# Redesigning a minibinder for a JAB domain-containing protein

The target is a JAB domain-containing protein from Pseudomonadota.

Target sequence: MMSFQLAAKQHALEQAPKESCGIVVNDEYYPCLNIADTPEDNFSIHPKDFLRARSKGKLQYIVHSHPLGQPVSEPDIIACKNTKIKWYIYLNTTDEWLIINP

Starting binder: RFPSNFNLQVFFEDDDGDDRAVVVKFSKDDRTITVYLYDEDGDVVKKAERKVVSASKIRSVMKSLLKEVLKDYSEDYEEVMEALLEQFEELQ

Structure prediction before any mutation:
């Protein structure tokens, strides 16, 4: 498991039952505030957290969690294609990682 | 009938290579659409909002506010607008 996955997993466990979210910049995970109206079922990265982390280097990955172990959704697939970067999704219930490629 | 609250966002890179974010927020209680533009430091540099008289007006008000907020970003405007409208249509 890569070091950013360990930090992202810790963040996901802290935020449950809300979805955690964050980004990986220069191999480092930056936790971000989830500002979705229904954060137990959705995520929306606070622009301030995203932009501050993005300014530190190369944006590599978007990371979020599914606290109930939900599979990859159609909205996740569409959003990933729009970001043009790989996404990592942590499944709290099974301690597994799902990966979406753009 | 008005939808539930929503919060849509798009990140883009302007012509100078600076990262930006646009956020469209709808508050059902206030019946208000608010659009924010963030600079690369994560600070809000433009804000526009309008109360909507009916749910059928949400899309047109959203477009009008986006046009106002993005007027200095004419080259990015179409792509950003299209992405946000796509997200809005997914809510329907």
């Amino acid at each position: 498991m890569m070091s950013f996955q360990l930090a992202a997993k810790q963040h996901a466990l802290e935020q449950a039952p809300k979805e955690s979210c964050g980004i990986v910049v220069n191999d480092e995970y930056y936790p971000c505030l989830n500002i979705a109206d229904t954060p137990e079922d959705n995520f929306s990265i606070h622009p301030k957290d995203f932009l501050r982390a993005r300014s530190k280097g190369k944006l590599q990955y978007i990371v979020h969690s599914h606290p109930l172990g939900q599979p990859v959704s159609e909205p996740d697939i569409i959003a990933c294609k729009n970001t043009k970067i790989k996404w990592y999704i942590y499944l709290n219930t099974t301690d597994e990682w799902l990966i979406i490629n753009p | 009938r008005f939808p539930s609250n929503f919060n849509l966002q798009v990140f883009f890179e302007d012509d100078d290579g600076d990262d930006r974010a646009v956020v469209v927020k709808f508050s059902k209680d206030d019946r208000t659409i608010t659009v924010y533009l963030y600079d690369e430091d994560g600070d809000v540099v433009k804000k526009a909002e309008r109360k909507v008289v009916s749910a059928s007006k949400i899309r047109s008000v959203m477009k009008s506010l986006l046009k106002e907020v993005l007027k200095d970003y004419s080259e990015d405007y179409e792509e950003v607008m299209e992405a946000l409208l796509e997200q809005f249509e997914e809510l329907q």

All structures and binding effects described here come from computation, not measurement.

## Candidate 1: N7S, F11V, A21G

The starting binder was the initial template. In its first strand, N7 grazed target I35 and S44, while F11 rested against target P47 and F50. A21, in the second strand, also touched P47.

These changes were predicted to diminish binding, and no reliable pose emerged. Shrinking both F11 and A21 probably left the target's nonpolar patch poorly covered.

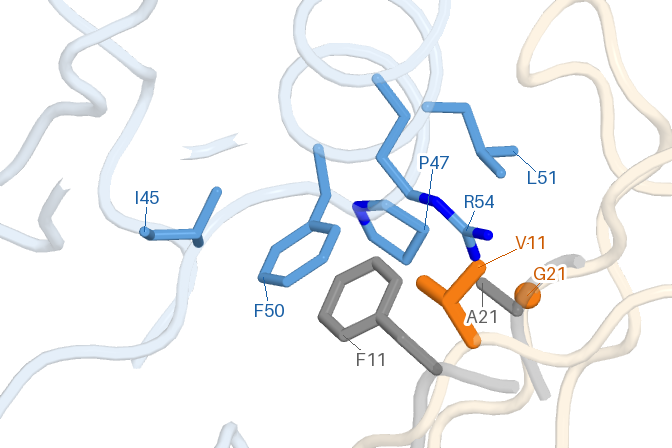
F11V and A21G near target P47 and F50, with old side chains gray, new ones orange and target residues blue. Only one of the repeated predictions is pictured each time, with dashes for its possible hydrogen bonds; the text follows the consensus of the predictions, so the two can differ.

## Candidate 2: E40K, D41H, D43N

Binder loop residues E40, D41 and D43 brushed target L51, R52 and K48, respectively.

The predicted effect was negative, and the binder's placement was uncertain. Such faint contacts explain little, though removing acidic groups near the target's lysine and arginine may have weakened a longer-range attraction.

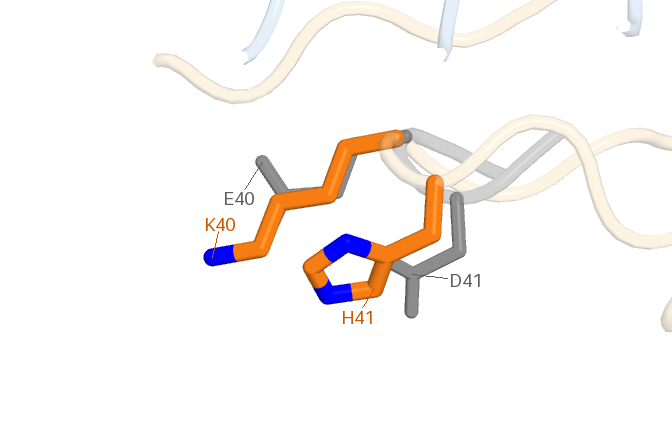
E40K and D41H, with no target residue close enough to draw.

## Candidate 3: Q9A, F11Y

Binder Q9, in the first strand, hydrogen-bonded to target S44 and the backbone of I45. F11 lay on target P47 and F50.

The pair was predicted to diminish binding and gave no dependable pose. Alanine's side chain cannot hydrogen-bond, and tyrosine brings a hydroxyl to a greasy surface, so either could have been responsible.

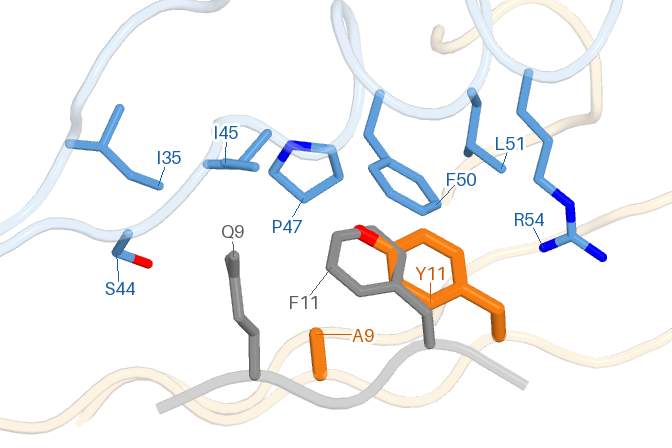
Q9A and F11Y near target S44, I45, P47 and F50.

## Candidate 4: F6Y, Y38N, D43L

The backbone of binder F6 hydrogen-bonded to target D37. Y38, in the third strand, leaned on target P47, and D43 skimmed target K48.

The predicted effect was negative, with no convincing complex. Aromatic rings stack well against proline, so losing the ring of Y38 was a plausible cost.

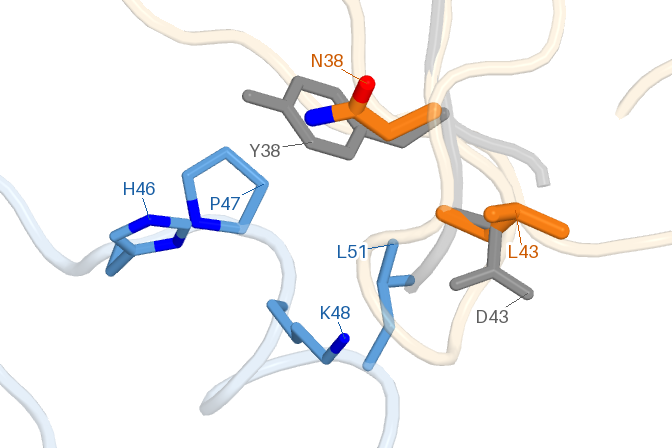
Y38N and D43L, laid onto the template's pose, near target H46, P47 and K48.

## Candidate 5: F11V, Y38M, E40F

Binder F11 and Y38 both met target P47, with F11 also reaching F50. E40 lightly touched target L51.

Together, the changes were predicted to diminish binding, and the pose was unresolved. Both rings around the target's proline were gone, and a new one out in the loop apparently did not compensate.

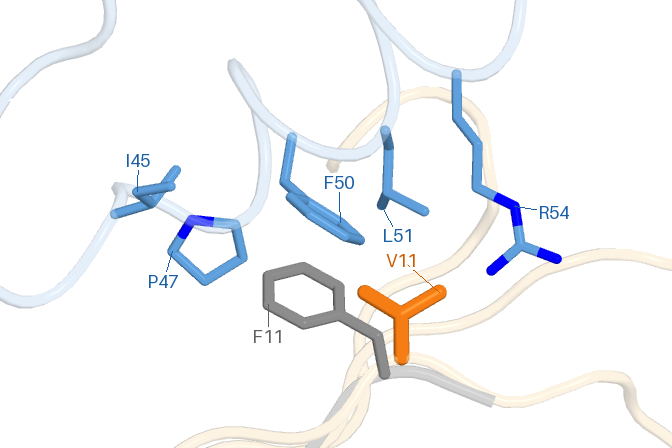
F11V near target I45, P47 and F50.

## Candidate 6: Y38M, E40Q

Here the changes fell on binder Y38, against target P47, and E40, at the edge of target L51.

No trustworthy pose formed, and the predicted effect was negative even with F11 intact. Flexible methionine may be a poor substitute for a flat ring, although the lost charge could also have mattered.

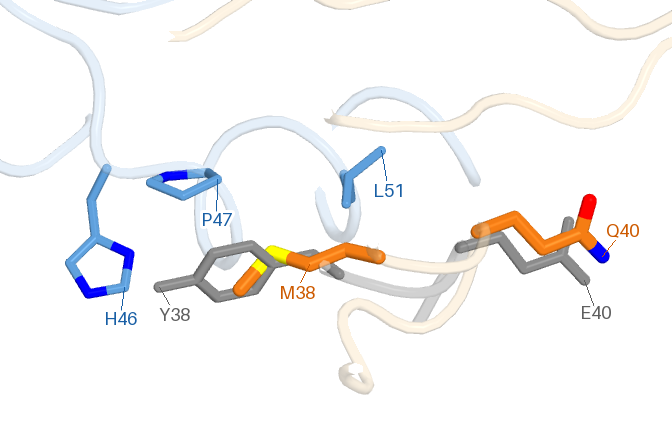
Y38M and E40Q near target H46, P47 and L51.

## Candidate 7: N7F, F11L, D39N

Binder N7 sat loosely by target I35 and S44, F11 covered target P47 and F50, and loop residue D39 grazed target L51.

This set was predicted to diminish binding and could not be placed reliably. Leucine kept position 11 nonpolar, hinting that shape matters there too, but the other changes clouded that reading.

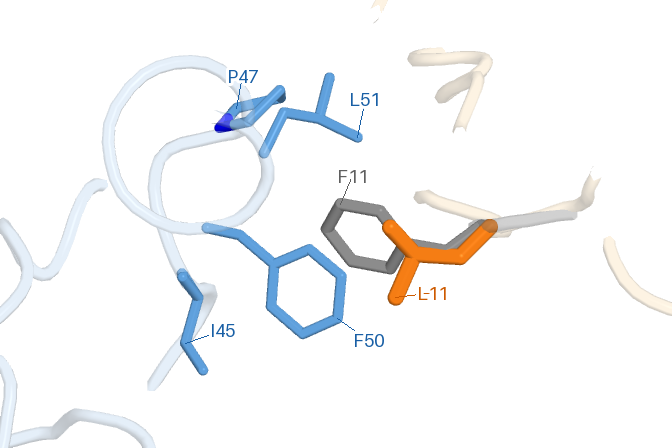
F11L, laid onto the template's pose, near target P47 and F50.

## Candidate 8: Q9K, A21V, E40L

Binder Q9 supplied hydrogen bonds to target S44 and I45, A21 touched target P47, and E40 brushed target L51.

The predicted effect was negative, without a credible pose, so the starting binder remained the template. Lysine cannot accept hydrogen bonds as glutamine does, and valine may have crowded the proline.

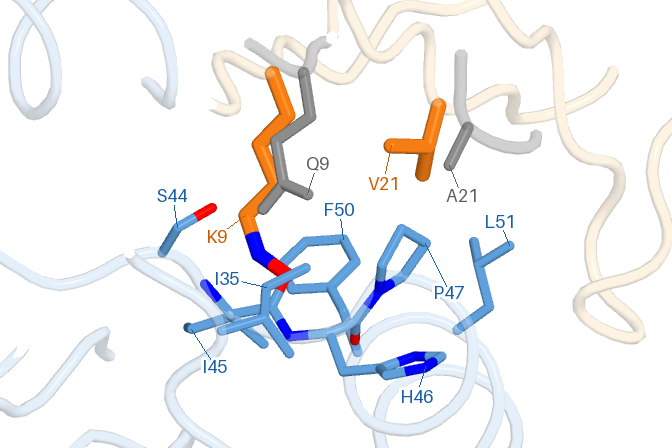
Q9K and A21V near target S44, I45 and P47.

## Candidate 9: N7I, A83N

Binder N7 had only a light hold on target I35 and S44. A83, in the second helix, had no lasting target contact.

The pair was predicted to boost binding and became the template. Binder N83 packed against target N82 and hydrogen-bonded to it, while Q9 gained packing on target S44. I7 only grazed target I35, D37 and S44. Pairing of the asparagine amides seemed the clearer gain, though neither change was tested alone.

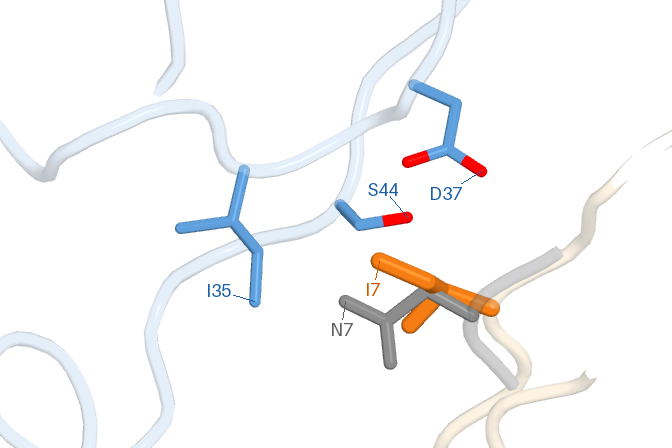
N7I near target I35, D37 and S44.

## Candidate 10: K25R, Y38W, E90A

Binder K25, in the second strand, made no steady target contact. Y38 rested on target P47, and E90, in the second helix, on target I78.

The predicted effect was strongly positive, and all three changes were carried forward. Binder R25 formed a salt bridge with target D37, W38 covered target H46 as well as P47, and A90 settled against target E74 and P75. Binder I7, V10 and Q87 gained packing, while V23 and D41 lost contacts.

Arginine's reach, tryptophan's broader ring and the removal of a negative charge near target E74 could each have helped.

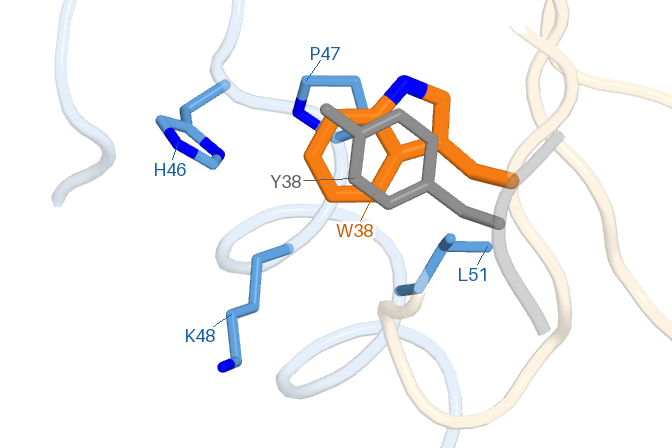
Y38W near target H46 and P47.

## Candidate 11: V10H, F11W, D19W

Binder V10 now touched target N82, and F11 met target I45, P47 and F50. D19, in the second strand, formed a salt bridge with target R54.

These bulkier residues were predicted to diminish binding. Binder H10 barely reached N82, and W11 left P47 while gaining target I62 and T83. W19 still lay against R54 but without the salt bridge. Extra surface apparently did not make up for the lost charge pair and proline contact.

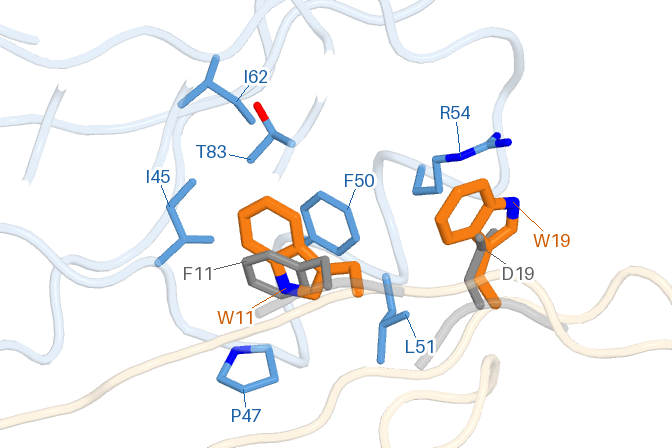
F11W and D19W near target F50, R54, I62 and T83.

## Candidate 12: F11Y, E13Q, E86G

Binder F11 sat on target I45, P47 and F50, with E13 on the same strand grazing target R54. E86, in the second helix, lay against target I78.

The predicted effect was negative. Binder Y11 touched target F50 and L51 but left I45 and P47, Q13 still grazed R54, and G86 lost I78. The hydroxyl may have displaced the ring, and glycine tends to destabilize helices.

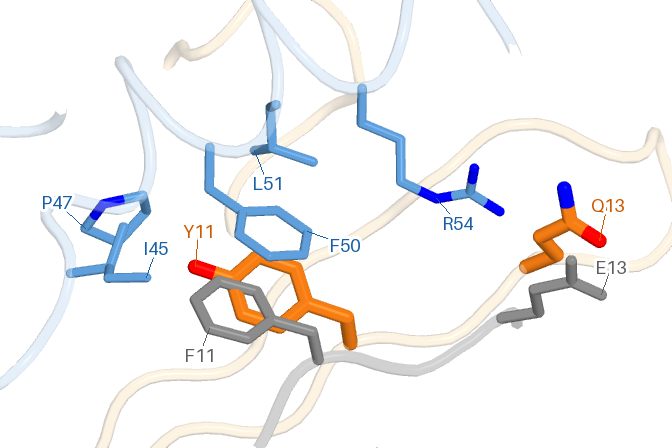
F11Y and E13Q near target F50, L51 and R54.

## Candidate 13: I7Q, W38Q, Q87W

Binder I7 rested on target I35 and S44, W38 on target H46 and P47, and Q87, in the second helix, on target I78.

This combination was predicted to diminish binding sharply, leaving no reliable pose. The glutamines probably gave up useful nonpolar packing, and tryptophan may have been too large at position 87.

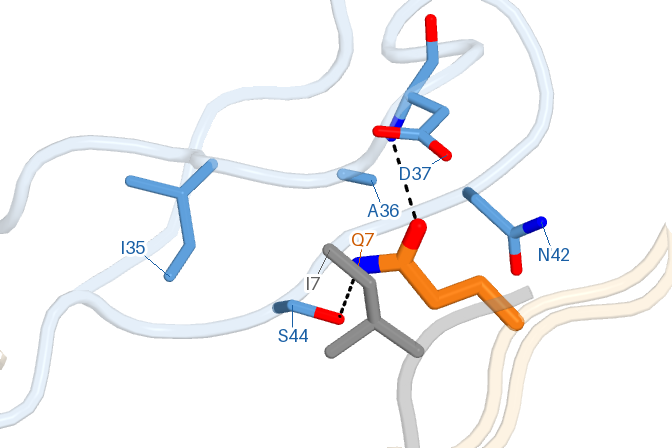
I7Q near target I35, D37 and S44.

## Candidate 14: V10A, V53S, E86Q

Binder V10 contacted target N82 and E86 contacted target I78. V53, in a loop, had no regular partner on the target.

The predicted effect was positive, making this the new template. Binder A10 only brushed N82, Q86 kept I78, and S53 stayed uninvolved. The backbone of binder F11 gained a hydrogen bond to N82, though its contact with target P47 lapsed. Perhaps the smaller alanine let the strand approach more closely.

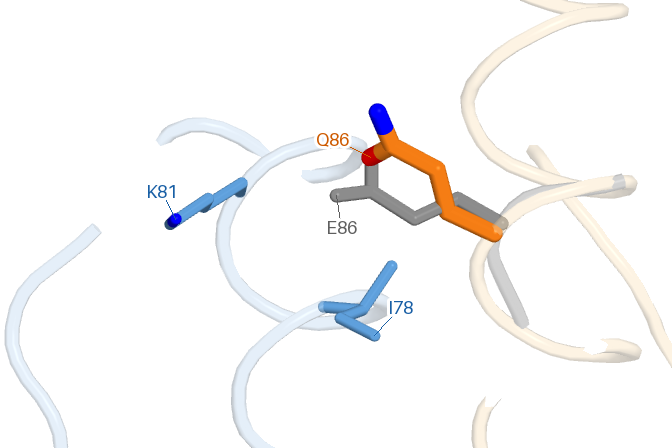
E86Q near target I78 and K81.

## Candidate 15: D19G, E79D, N83S

Binder D19 paired with target R54. On the second helix, E79 grazed target K84, while N83 touched target N82 and hydrogen-bonded to the backbone of target I78.

Shortening all three was predicted to diminish binding. Binder G19 lost the salt bridge, although E13 took it up, and D79 lost K84. S83 hydrogen-bonded to N82, but binder Q87 slipped off target I78 and A79, suggesting a less well seated helix.

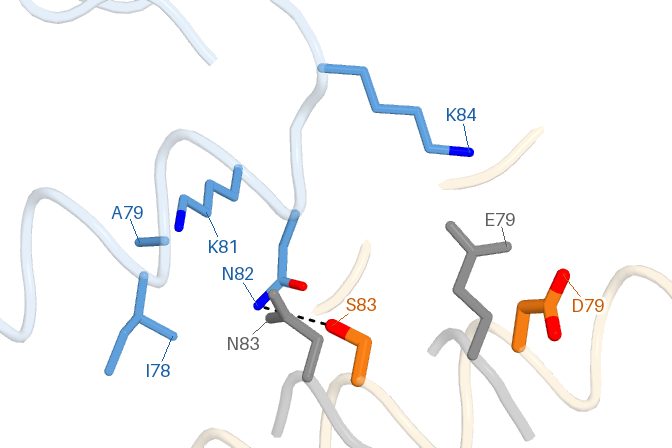
N83S and E79D near target I78, N82 and K84.

## Candidate 16: A10G, F11Y, R25Q

Binder A10 skimmed target N82. F11 touched target F50 and made a backbone hydrogen bond to N82, and R25 paired with target D37.

The predicted effect was negative. Binder G10 and Y11 kept those contacts, but Q25 lost D37, and I7 and Q9 lost packing on target S44. The missing salt bridge was a likely cost, since neutral glutamine cannot form one.

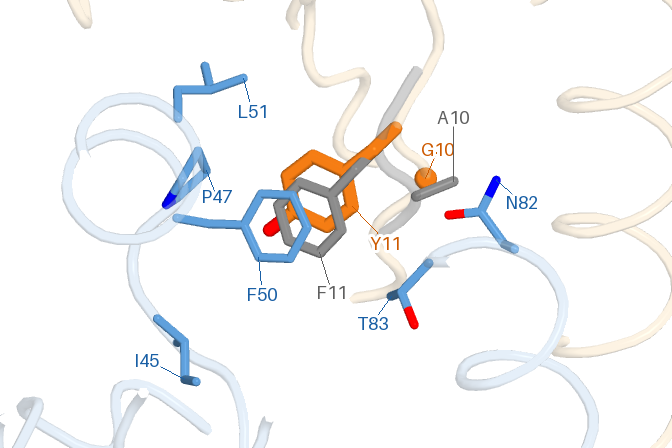
F11Y and A10G near target F50 and N82.

## Candidate 17: V23T, N83Q, A90G

Binder V23, in the second strand, grazed target P47. N83 engaged target N82 and the I78 backbone, and A90 met target E74 and P75.

The changes were predicted to diminish binding. Binder T23 still grazed P47, but Q83 lost the hydrogen bond and G90 lost its contacts. Glutamine may have been too long to position its amide, and glycine had no side chain to offer.

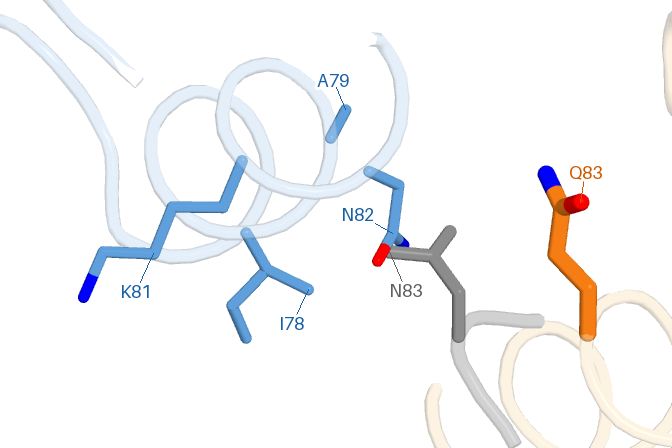
N83Q near target I78 and N82.

## Candidate 18: L8V, A48V, Q87L

Binder L8 and A48, in the first and fourth strands, made no steady target contact. Q87 lay across target I78 and A79.

The predicted effect was positive, and this became the template. Binder L87 kept the same partners, and neither valine engaged the target. F11 regained target P47, although its hydrogen bond to target N82 disappeared, as did that of binder N83 to I78. Leucine plausibly suited the nonpolar surface better, but the valines might have helped through the fold.

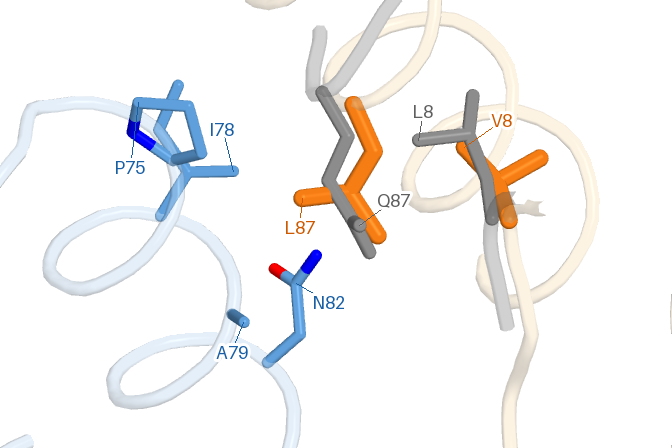
Q87L and L8V, with target I78 and A79.

## Candidate 19: R20E, E79F, L87I

Binder R20, in the second strand, brushed target L51. E79 now formed a salt bridge with target K84, and L87 covered target I78 and A79.

This set was predicted to diminish binding, so the template stood. Binder E20 and I87 kept their predecessors' contacts, while F79 merely rested against K84. Losing the charge pair was the most visible explanation, though isoleucine also suits helices less well than leucine.

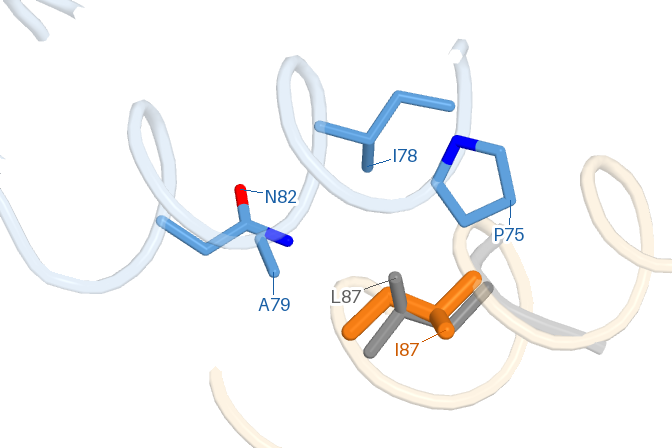
L87I near target I78 and A79.

## What this target wants

Candidate 18 was the best design, with a confidently modelled interface and predicted binding far better than that of the starting binder.

Final binder: RFPSNFIVQAFFEDDDGDDRAVVVRFSKDDRTITVYLWDEDGDVVKKVERKVSSASKIRSVMKSLLKEVLKDYSEDYEEVMENLLQLFEALQ

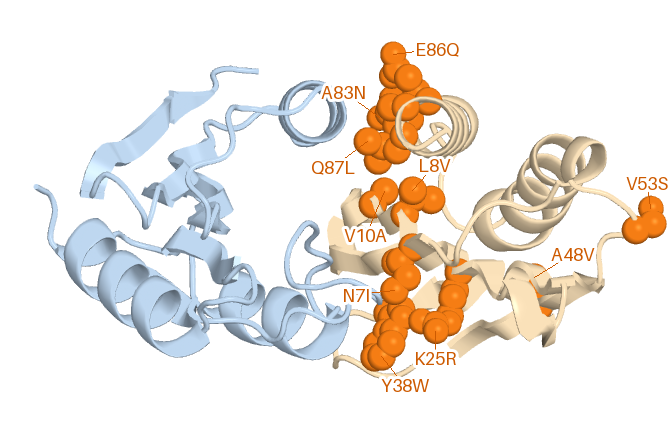
The final complex, with the target pale blue, the binder pale orange and changed side chains as orange spheres.

Changes always came in groups, so individual preferences are inferences. The predictions favor aromatic cover around target P47: phenylalanine at binder position 11, also reaching target I45 and F50, and tryptophan at 38, reaching target H46, with a small alanine at 21. Alongside, they favor binder I7 against target I35 and S44, and Q9 hydrogen-bonding to the target's I45 backbone.

On the binder's second helix, they favor N83 against target N82, and Q86, L87 and L91 across target P75, I78 and A79. Opposite charges complete the interface, with binder D19 facing target R54, R25 facing target D37, and E79 facing target K84.

The predictions argue against replacing binder F11, removing the ring at 38, breaking those salt bridges, or putting glycine where a side chain meets the target.